Changing a minibinder one residue at a time

The target is a nucleotidyltransferase family protein from Sulfurimonas, or possibly one domain of it.

Target sequence: MTLNSIINFLHEHKDELKQDYYVEEIGVFGSYAKHQEKESSDIDFFVKFSQKSYRNLTRLYDYFEKAFGKKVDIITEHKNMRPSLRREIQSSIIYG

Starting minibinder sequence: QKEVEKELKEILEYLINELSGYSLRAFLEFLKGLRNFLKRNGLPDEKIDIIEEEIFRMFLQARDKTEEGDEEKEREGLAELAKTIHKIVMKALQ

Predicted complex (target, then binder):
Amino acid sequence: MTLNSIINFLHEHKDELKQDYYVEEIGVFGSYAKHQEKESSDIDFFVKFSQKSYRNLTRLYDYFEKAFGKKVDIITEHKNMRPSLRREIQSSIIYG
Amino acid sequence: QKEVEKELKEILEYLINELSGYSLRAFLEFLKGLRNFLKRNGLPDEKIDIIEEEIFRMFLQARDKTEEGDEEKEREGLAELAKTIHKIVMKALQ
Repeated sequence: MTLNSIINFLHEHKDELKQDYYVEEIGVFGSYAKHQEKESSDIDFFVKFSQKSYRNLTRLYDYFEKAFGKKVDIITEHKNMRPSLRREIQSSIIYG
Repeated sequence: QKEVEKELKEILEYLINELSGYSLRAFLEFLKGLRNFLKRNGLPDEKIDIIEEEIFRMFLQARDKTEEGDEEKEREGLAELAKTIHKIVMKALQ
């Protein structure tokens, strides 16, 4: 699993993600975005939902874990995000 | 009744002790465990869905109030959340 294959998947399914999963914006950050991933690495996504709910979030986790065959981590914007995490996202993010 | 409440308290201790940093992934795992508990105790899926969304909103509000990385405030916020979840769940199981 590579960054390019993840980004291609996001582009190919952009309409589905928007319409069926309520994803307004999505990017990959962290180890995959920096080409530093290991086999055990989670895929880190930064997601802005148009409708944030428990159901929408769980459905997205299930969708990605089935599509990529590995654990993912979904981060959403929030007010008191740790500054180091915010900087990591800003410095590495590759938007789908 | 007392065994049910004891089991619930054990589930809620997971929330307080293991969800430092307000991880969404860890919280979703907690809610999966809570759902199984509620089903075992006879709640229909429709009621559980409502409870899960309510608890999820409260979790997000607690996360928004707490500076990420402040472990003591995170624990305090999670403890308050656990108290509220306990009340909601025990009322639902009446």

Everything said here about binding rests on a prediction of the interface, so structures and outcomes alike are computed rather than measured.

The first mutant is F56->Y, in the binder's third helix, where the phenylalanine packs against the target's S53, Y54 and L57. Computed binding goes up. The tyrosine keeps the same partners, and the binder's F27 now also touches target Y54. Tyrosine preserves the ring while adding a polar tip, which may suit a partly exposed patch, although no new hydrogen bond appears. This mutant becomes the incumbent, the best design so far and the one on which the next change is made.

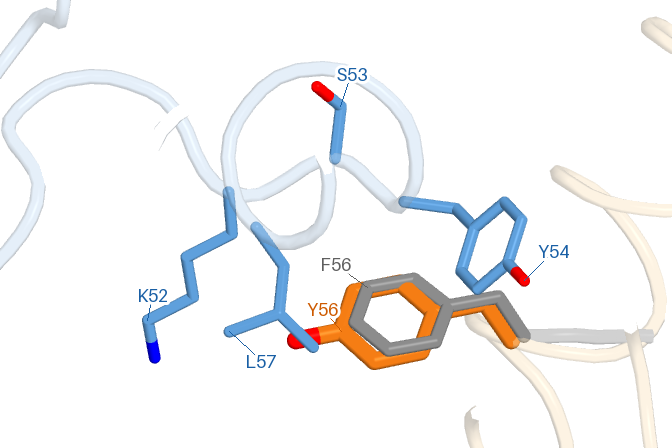
F56->Y beside target K52, S53, Y54 and L57, with the old side chain in gray, the new one in orange and the target's residues in blue. These views use one predicted model apiece and draw its polar contacts as dashes; the discussion ignores those that don't recur across predictions.

Further along the same helix, D64->Q replaces an aspartate whose backbone hydrogen-bonds to target N80. Here computed binding goes down sharply. The backbone bond survives, and the only contact lost is a distant one, between binder L28 and target T58, so the contacts do not explain the drop. The short, charged aspartate may help shape the end of its helix.

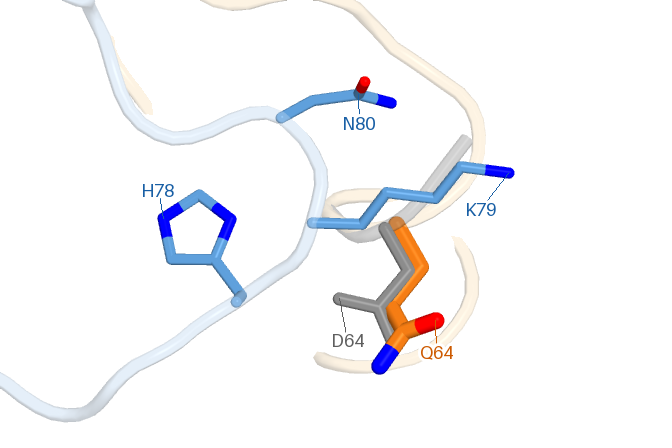
D64->Q, with target H78, K79 and N80.

Y56->L returns to the tyrosine that lies against target S53, Y54 and L57. Computed binding goes down a long way, and the binder can no longer be placed on the target with confidence. Leucine is hydrophobic but lacks the broad, flat face that phenylalanine and tyrosine share, which suggests that this patch needs a ring.

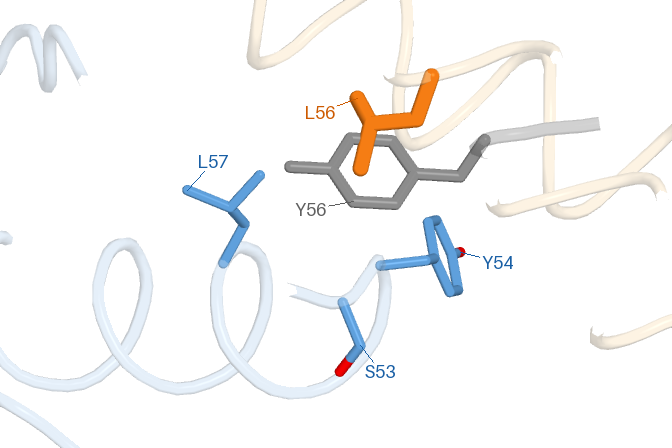
Y56->L, with target S53, Y54 and L57.

In the second helix, L31->M alters a leucine that rests on target Y54. With this change, computed binding goes up. The methionine touches the same tyrosine, so any gain probably lies in the quality of the fit: its side chain is unbranched and flexible, and sulfur interacts well with aromatic rings. The incumbent now carries F56->Y + L31->M.

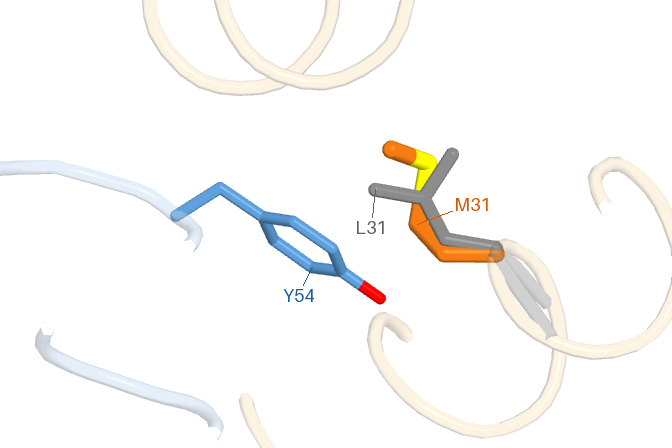
L31->M, with target Y54.

One helical turn away, L28->F swaps out a leucine nestled among the target's Y54, L57 and Y61. Computed binding goes down. The phenylalanine keeps Y54 and reaches T58 but loses L57 and Y61, while binder E67 and E68 pick up contacts with target N80 and H78, respectively. The rigid ring seems too bulky to sit where leucine does.

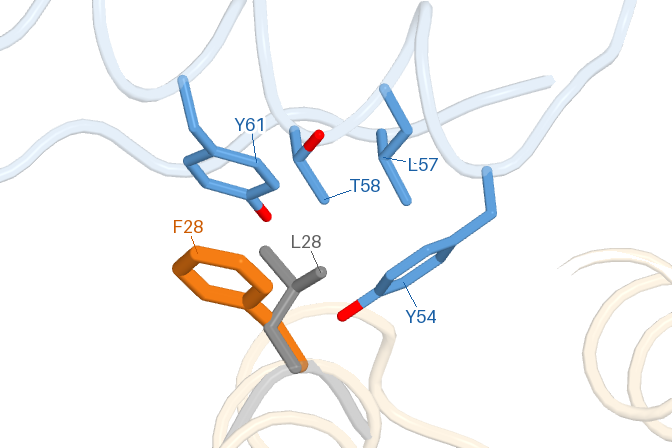
L28->F, with target Y54, L57, T58 and Y61.

L60->I changes a third-helix leucine that has no consistent contact with the target in the incumbent. The mutant's computed binding goes down. Isoleucine makes no lasting contact either, so the interface offers no direct explanation. Leucine's particular shape may matter for packing within the binder.

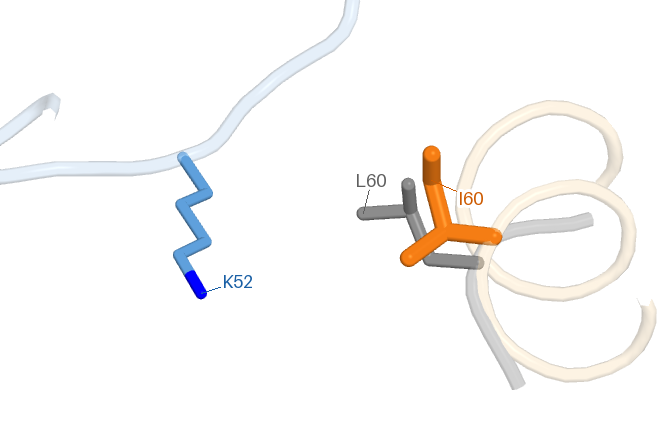
L60->I, with target K52.

E67->R reverses a charge in the loop after the third helix, where the glutamate only grazes target N80. Computed binding stays about level. The arginine brushes N80 just as lightly, and with no charged partner for either residue, the sign of the charge appears unimportant. The incumbent keeps E67.

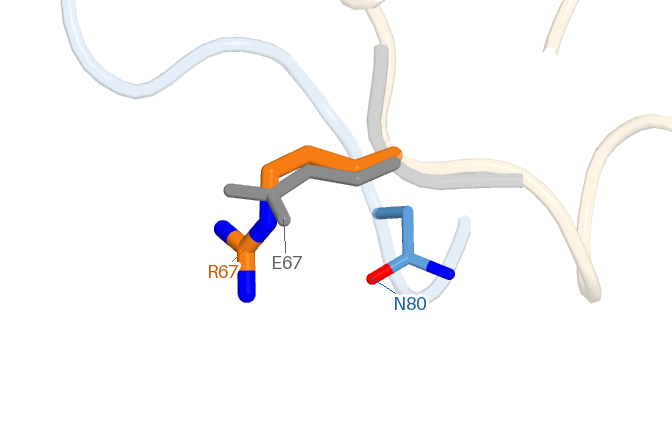
E67->R, with target N80.

R63->N shortens a third-helix arginine that hydrogen-bonds to target T76 and lies against H78. The result is that computed binding goes down steeply. Asparagine loses the bond to T76 and makes only glancing contact with H78 and N80. Binder E68 also loses its hydrogen bonds to the backbone of target N80 and R82. Asparagine is probably too short to hold this target loop, and the effect spreads to the neighboring contacts.

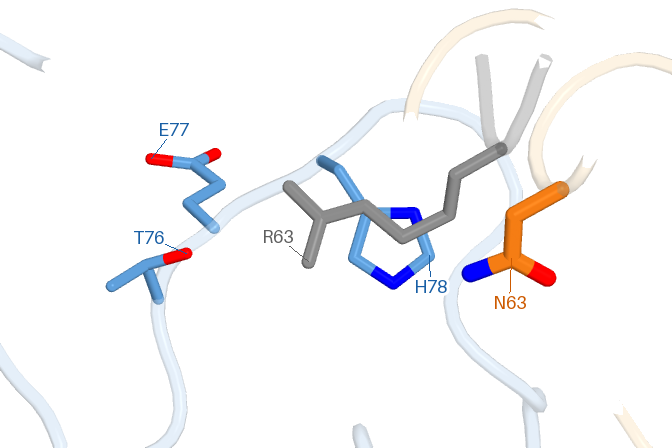
R63->N, with target T76, E77 and H78.

In E53->F, the outgoing third-helix glutamate packs on target S53 and Y54 and hydrogen-bonds to the backbone of Y54 and R55. Computed binding goes down by a wide margin, and the binder shifts on the target. The phenylalanine sits against target K52 and S53. Binder L24 trades target L57 for Y61, D73 and I74, while binder F27 loses Y54 and Y56 loses S53. A carboxylate is well suited to accepting hydrogen bonds from the exposed backbone NH groups at the start of a helix, as here on the target. Phenylalanine cannot do this, so the change probably removes an anchor.

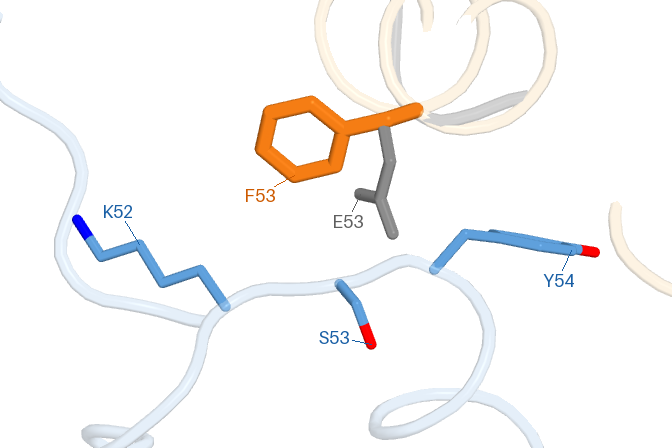
E53->F, with target K52, S53 and Y54 and the old binder laid onto the new pose.

F27->Y adds a hydroxyl to a second-helix ring that touches target Y54. There is no real movement in computed binding. The tyrosine touches Y54 too, and binder E68 gains a contact with target H78. Either ring seems adequate here, and the incumbent keeps F27.

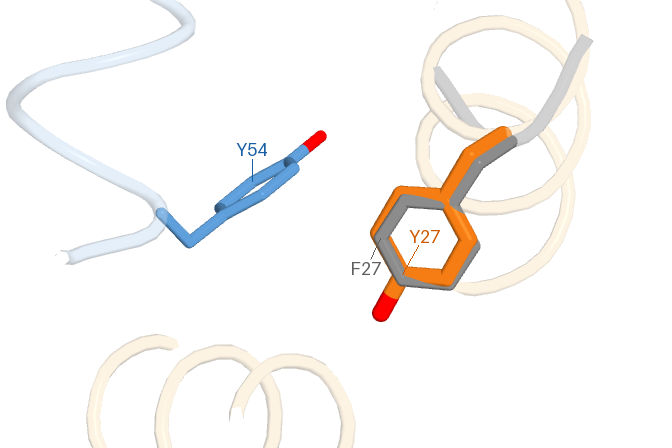
F27->Y, with target Y54.

R63->K puts another positive residue in place of the arginine that bonds to target T76 and packs on H78. Computed binding goes down. Lysine still packs on H78, now joined by binder E68, but the hydrogen bond to T76 is gone. Charge alone is evidently insufficient, and the reach and geometry of arginine's guanidinium group probably matter.

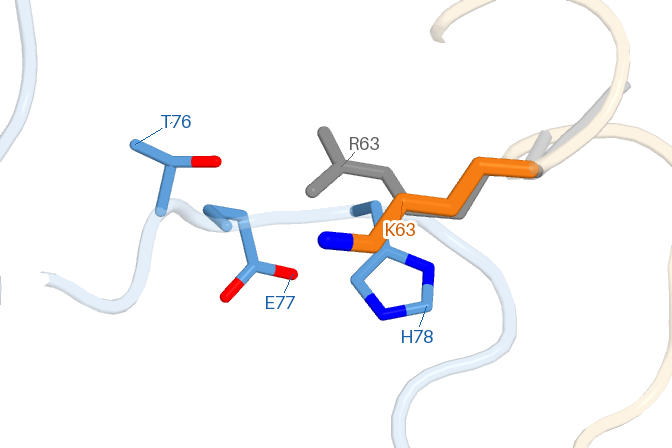
R63->K, with target T76, E77 and H78.

At the end of the third helix, K65->T replaces a lysine that just brushes target N80. This leaves computed binding much as it was. Threonine is equally peripheral, and although the backbone of binder T66 gains a hydrogen bond to N80, that brings no clear benefit. The side chain at 65 seems to contribute little, and the change is not kept.

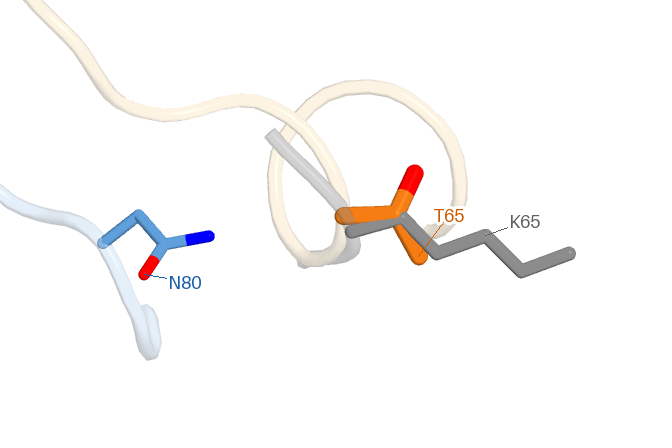
K65->T, with target N80.

L24->G removes a second-helix side chain that packs against target L57. In this mutant, computed binding goes down. Glycine makes no stable contact with the target. The likely cost is the lost leucine-to-leucine packing, perhaps compounded by glycine's tendency to loosen a helix.

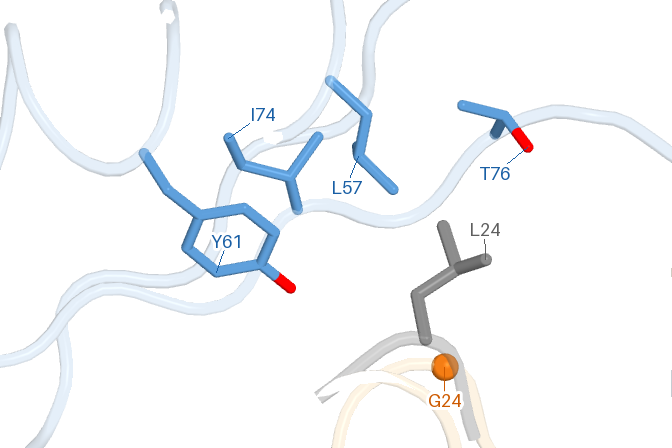
L24->G, with target L57, Y61, I74 and T76.

R63->E reverses the charge of the arginine that engages target T76 and H78. Computed binding goes down. The glutamate packs on H78 and hydrogen-bonds to it, but does not bond to T76. Binder E68 loses its hydrogen bonds to the backbone of target N80 and R82 and touches P83, while binder R25 gains a salt bridge to target D73. These new contacts apparently do not make up for the lost ones.

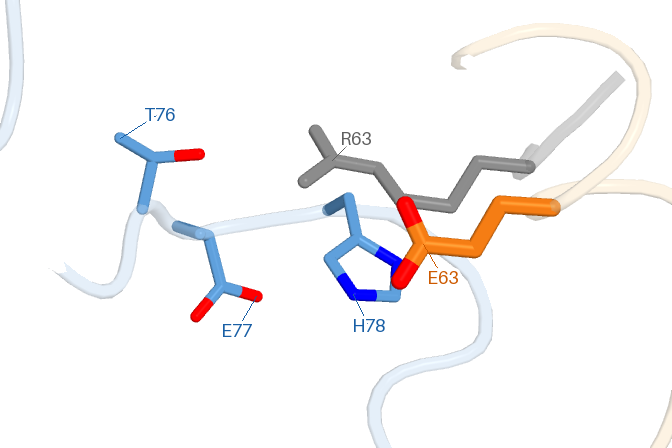
R63->E, with target T76, E77 and H78.

R63->Q tries a neutral polar side chain in place of that arginine, with its bond to target T76 and its packing on H78. Once more, computed binding goes down. Glutamine keeps the H78 packing and binder R25 bridges to target D73, but the T76 bond is missing. All the replacements at 63 lose that bond, which points to it as arginine's special contribution. Lysine, glutamate and glutamine still pack on H78, which may be why they fare less badly than asparagine.

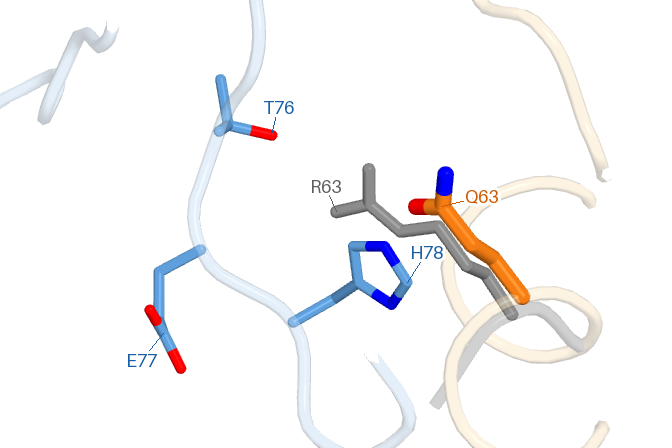
R63->Q, with target T76, E77 and H78.

L60->M revisits the leucine that makes no consistent contact with the target. Computed binding goes down with methionine in its place. The new side chain only skims target T76, so the contacts again say little. Since isoleucine also does worse, leucine's shape may support the surrounding interface residues in a way that hydrophobicity alone cannot.

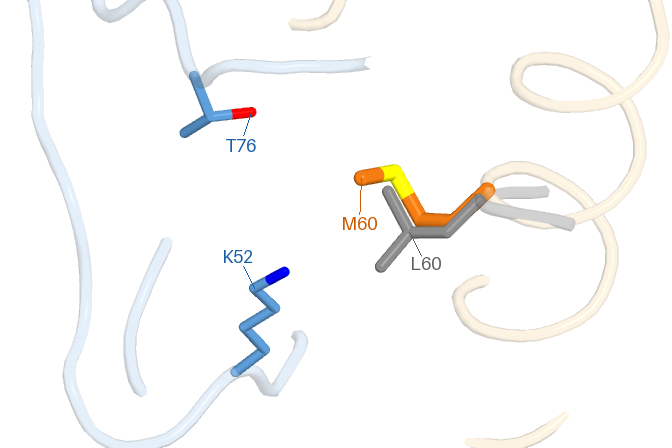
L60->M, with target K52 and T76.

Y56->V puts a small, branched residue where the tyrosine covers target S53, Y54 and L57. Computed binding goes down drastically, and the prediction no longer settles on a trustworthy complex. Valine, like leucine, probably cannot cover the surface that an aromatic ring does.

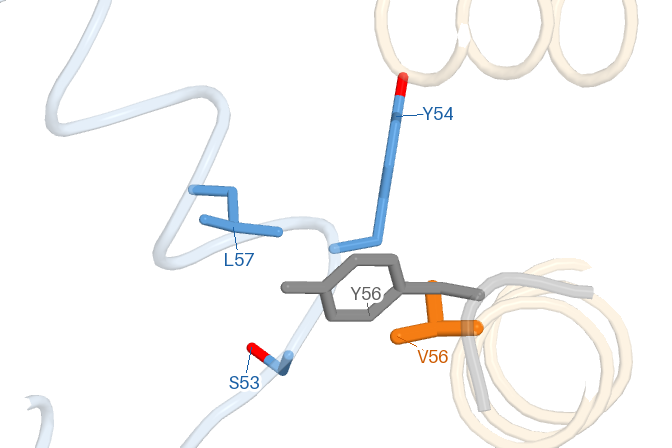
Y56->V, with target S53, Y54 and L57.

E68->G strips the side chain from a well-connected residue in the loop after the third helix. The glutamate hydrogen-bonds to target H78 and to the backbone of R82, packs on M81 and R82, and makes a backbone-to-backbone hydrogen bond with N80. Computed binding goes up. Glycine keeps only the bond with N80, but contacts form elsewhere: binder R63 hydrogen-bonds to target H78, binder E74 forms a salt bridge with target R82, and binder R25 forms one with target D73. A plausible reading is that glycine lets the loop settle and frees H78 and R82 for other partners. The change joins the incumbent.

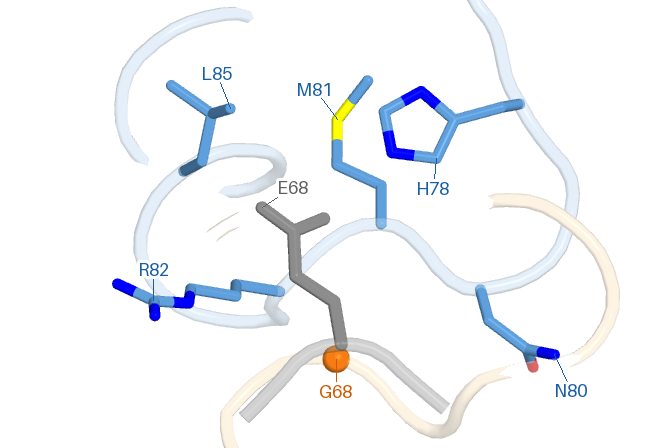
E68->G, with target H78, N80, M81, R82 and L85.

V4->S changes a valine in the first helix that has no lasting contact with the target. Computed binding is essentially unchanged. The serine also stays clear of the target. The salt bridge between binder R25 and target D73 disappears, suggesting that it is not crucial. The incumbent keeps V4.

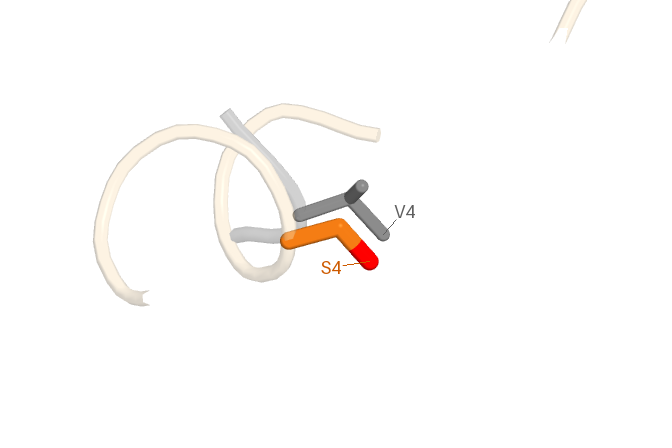
V4->S, with no target residue close enough to be drawn.

The best design overall is F56->Y + L31->M + E68->G. Its computed binding is far above that of the starting design, and its interface is predicted with confidence.

Final sequence: QKEVEKELKEILEYLINELSGYSLRAFLEFMKGLRNFLKRNGLPDEKIDIIEEEIYRMFLQARDKTEGGDEEKEREGLAELAKTIHKIVMKALQ

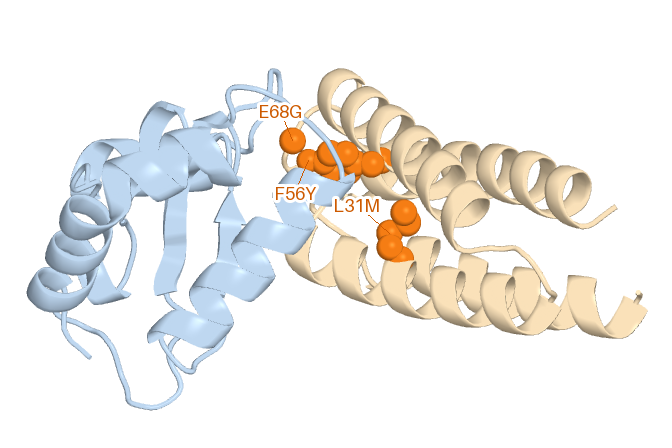
The whole final complex, with the target in pale blue, the binder in pale orange and the side chains that differ from the start as orange spheres.

On the target's helical patch of Y54, L57 and Y61, the predictions favor closely fitted hydrophobic side chains. Binder position 56 needs an aromatic ring, with tyrosine preferred to phenylalanine. Methionine is favored at 31, leucine at 24 and 28, and either phenylalanine or tyrosine at 27. At the edge of the patch, glutamate at 53 appears to anchor the binder to the backbone of target Y54 and R55.

Along the target's stretch from T76 to R82, the predictions favor arginine at binder position 63, bonding to T76 and H78, and aspartate at 64. Glycine is favored at 68, where it keeps the backbone bond to target N80 and may let binder E74 reach target R82. Leucine is preferred at 60 despite making little direct contact, while positions 4, 65 and 67 tolerate the changes tried.

The predictions argue most strongly against leucine or valine at 56, phenylalanine at 53, asparagine at 63 and glutamine at 64. They also disfavor the other replacements tried for R63 and L60, a bulky ring at 28 and the loss of the side chain at 24.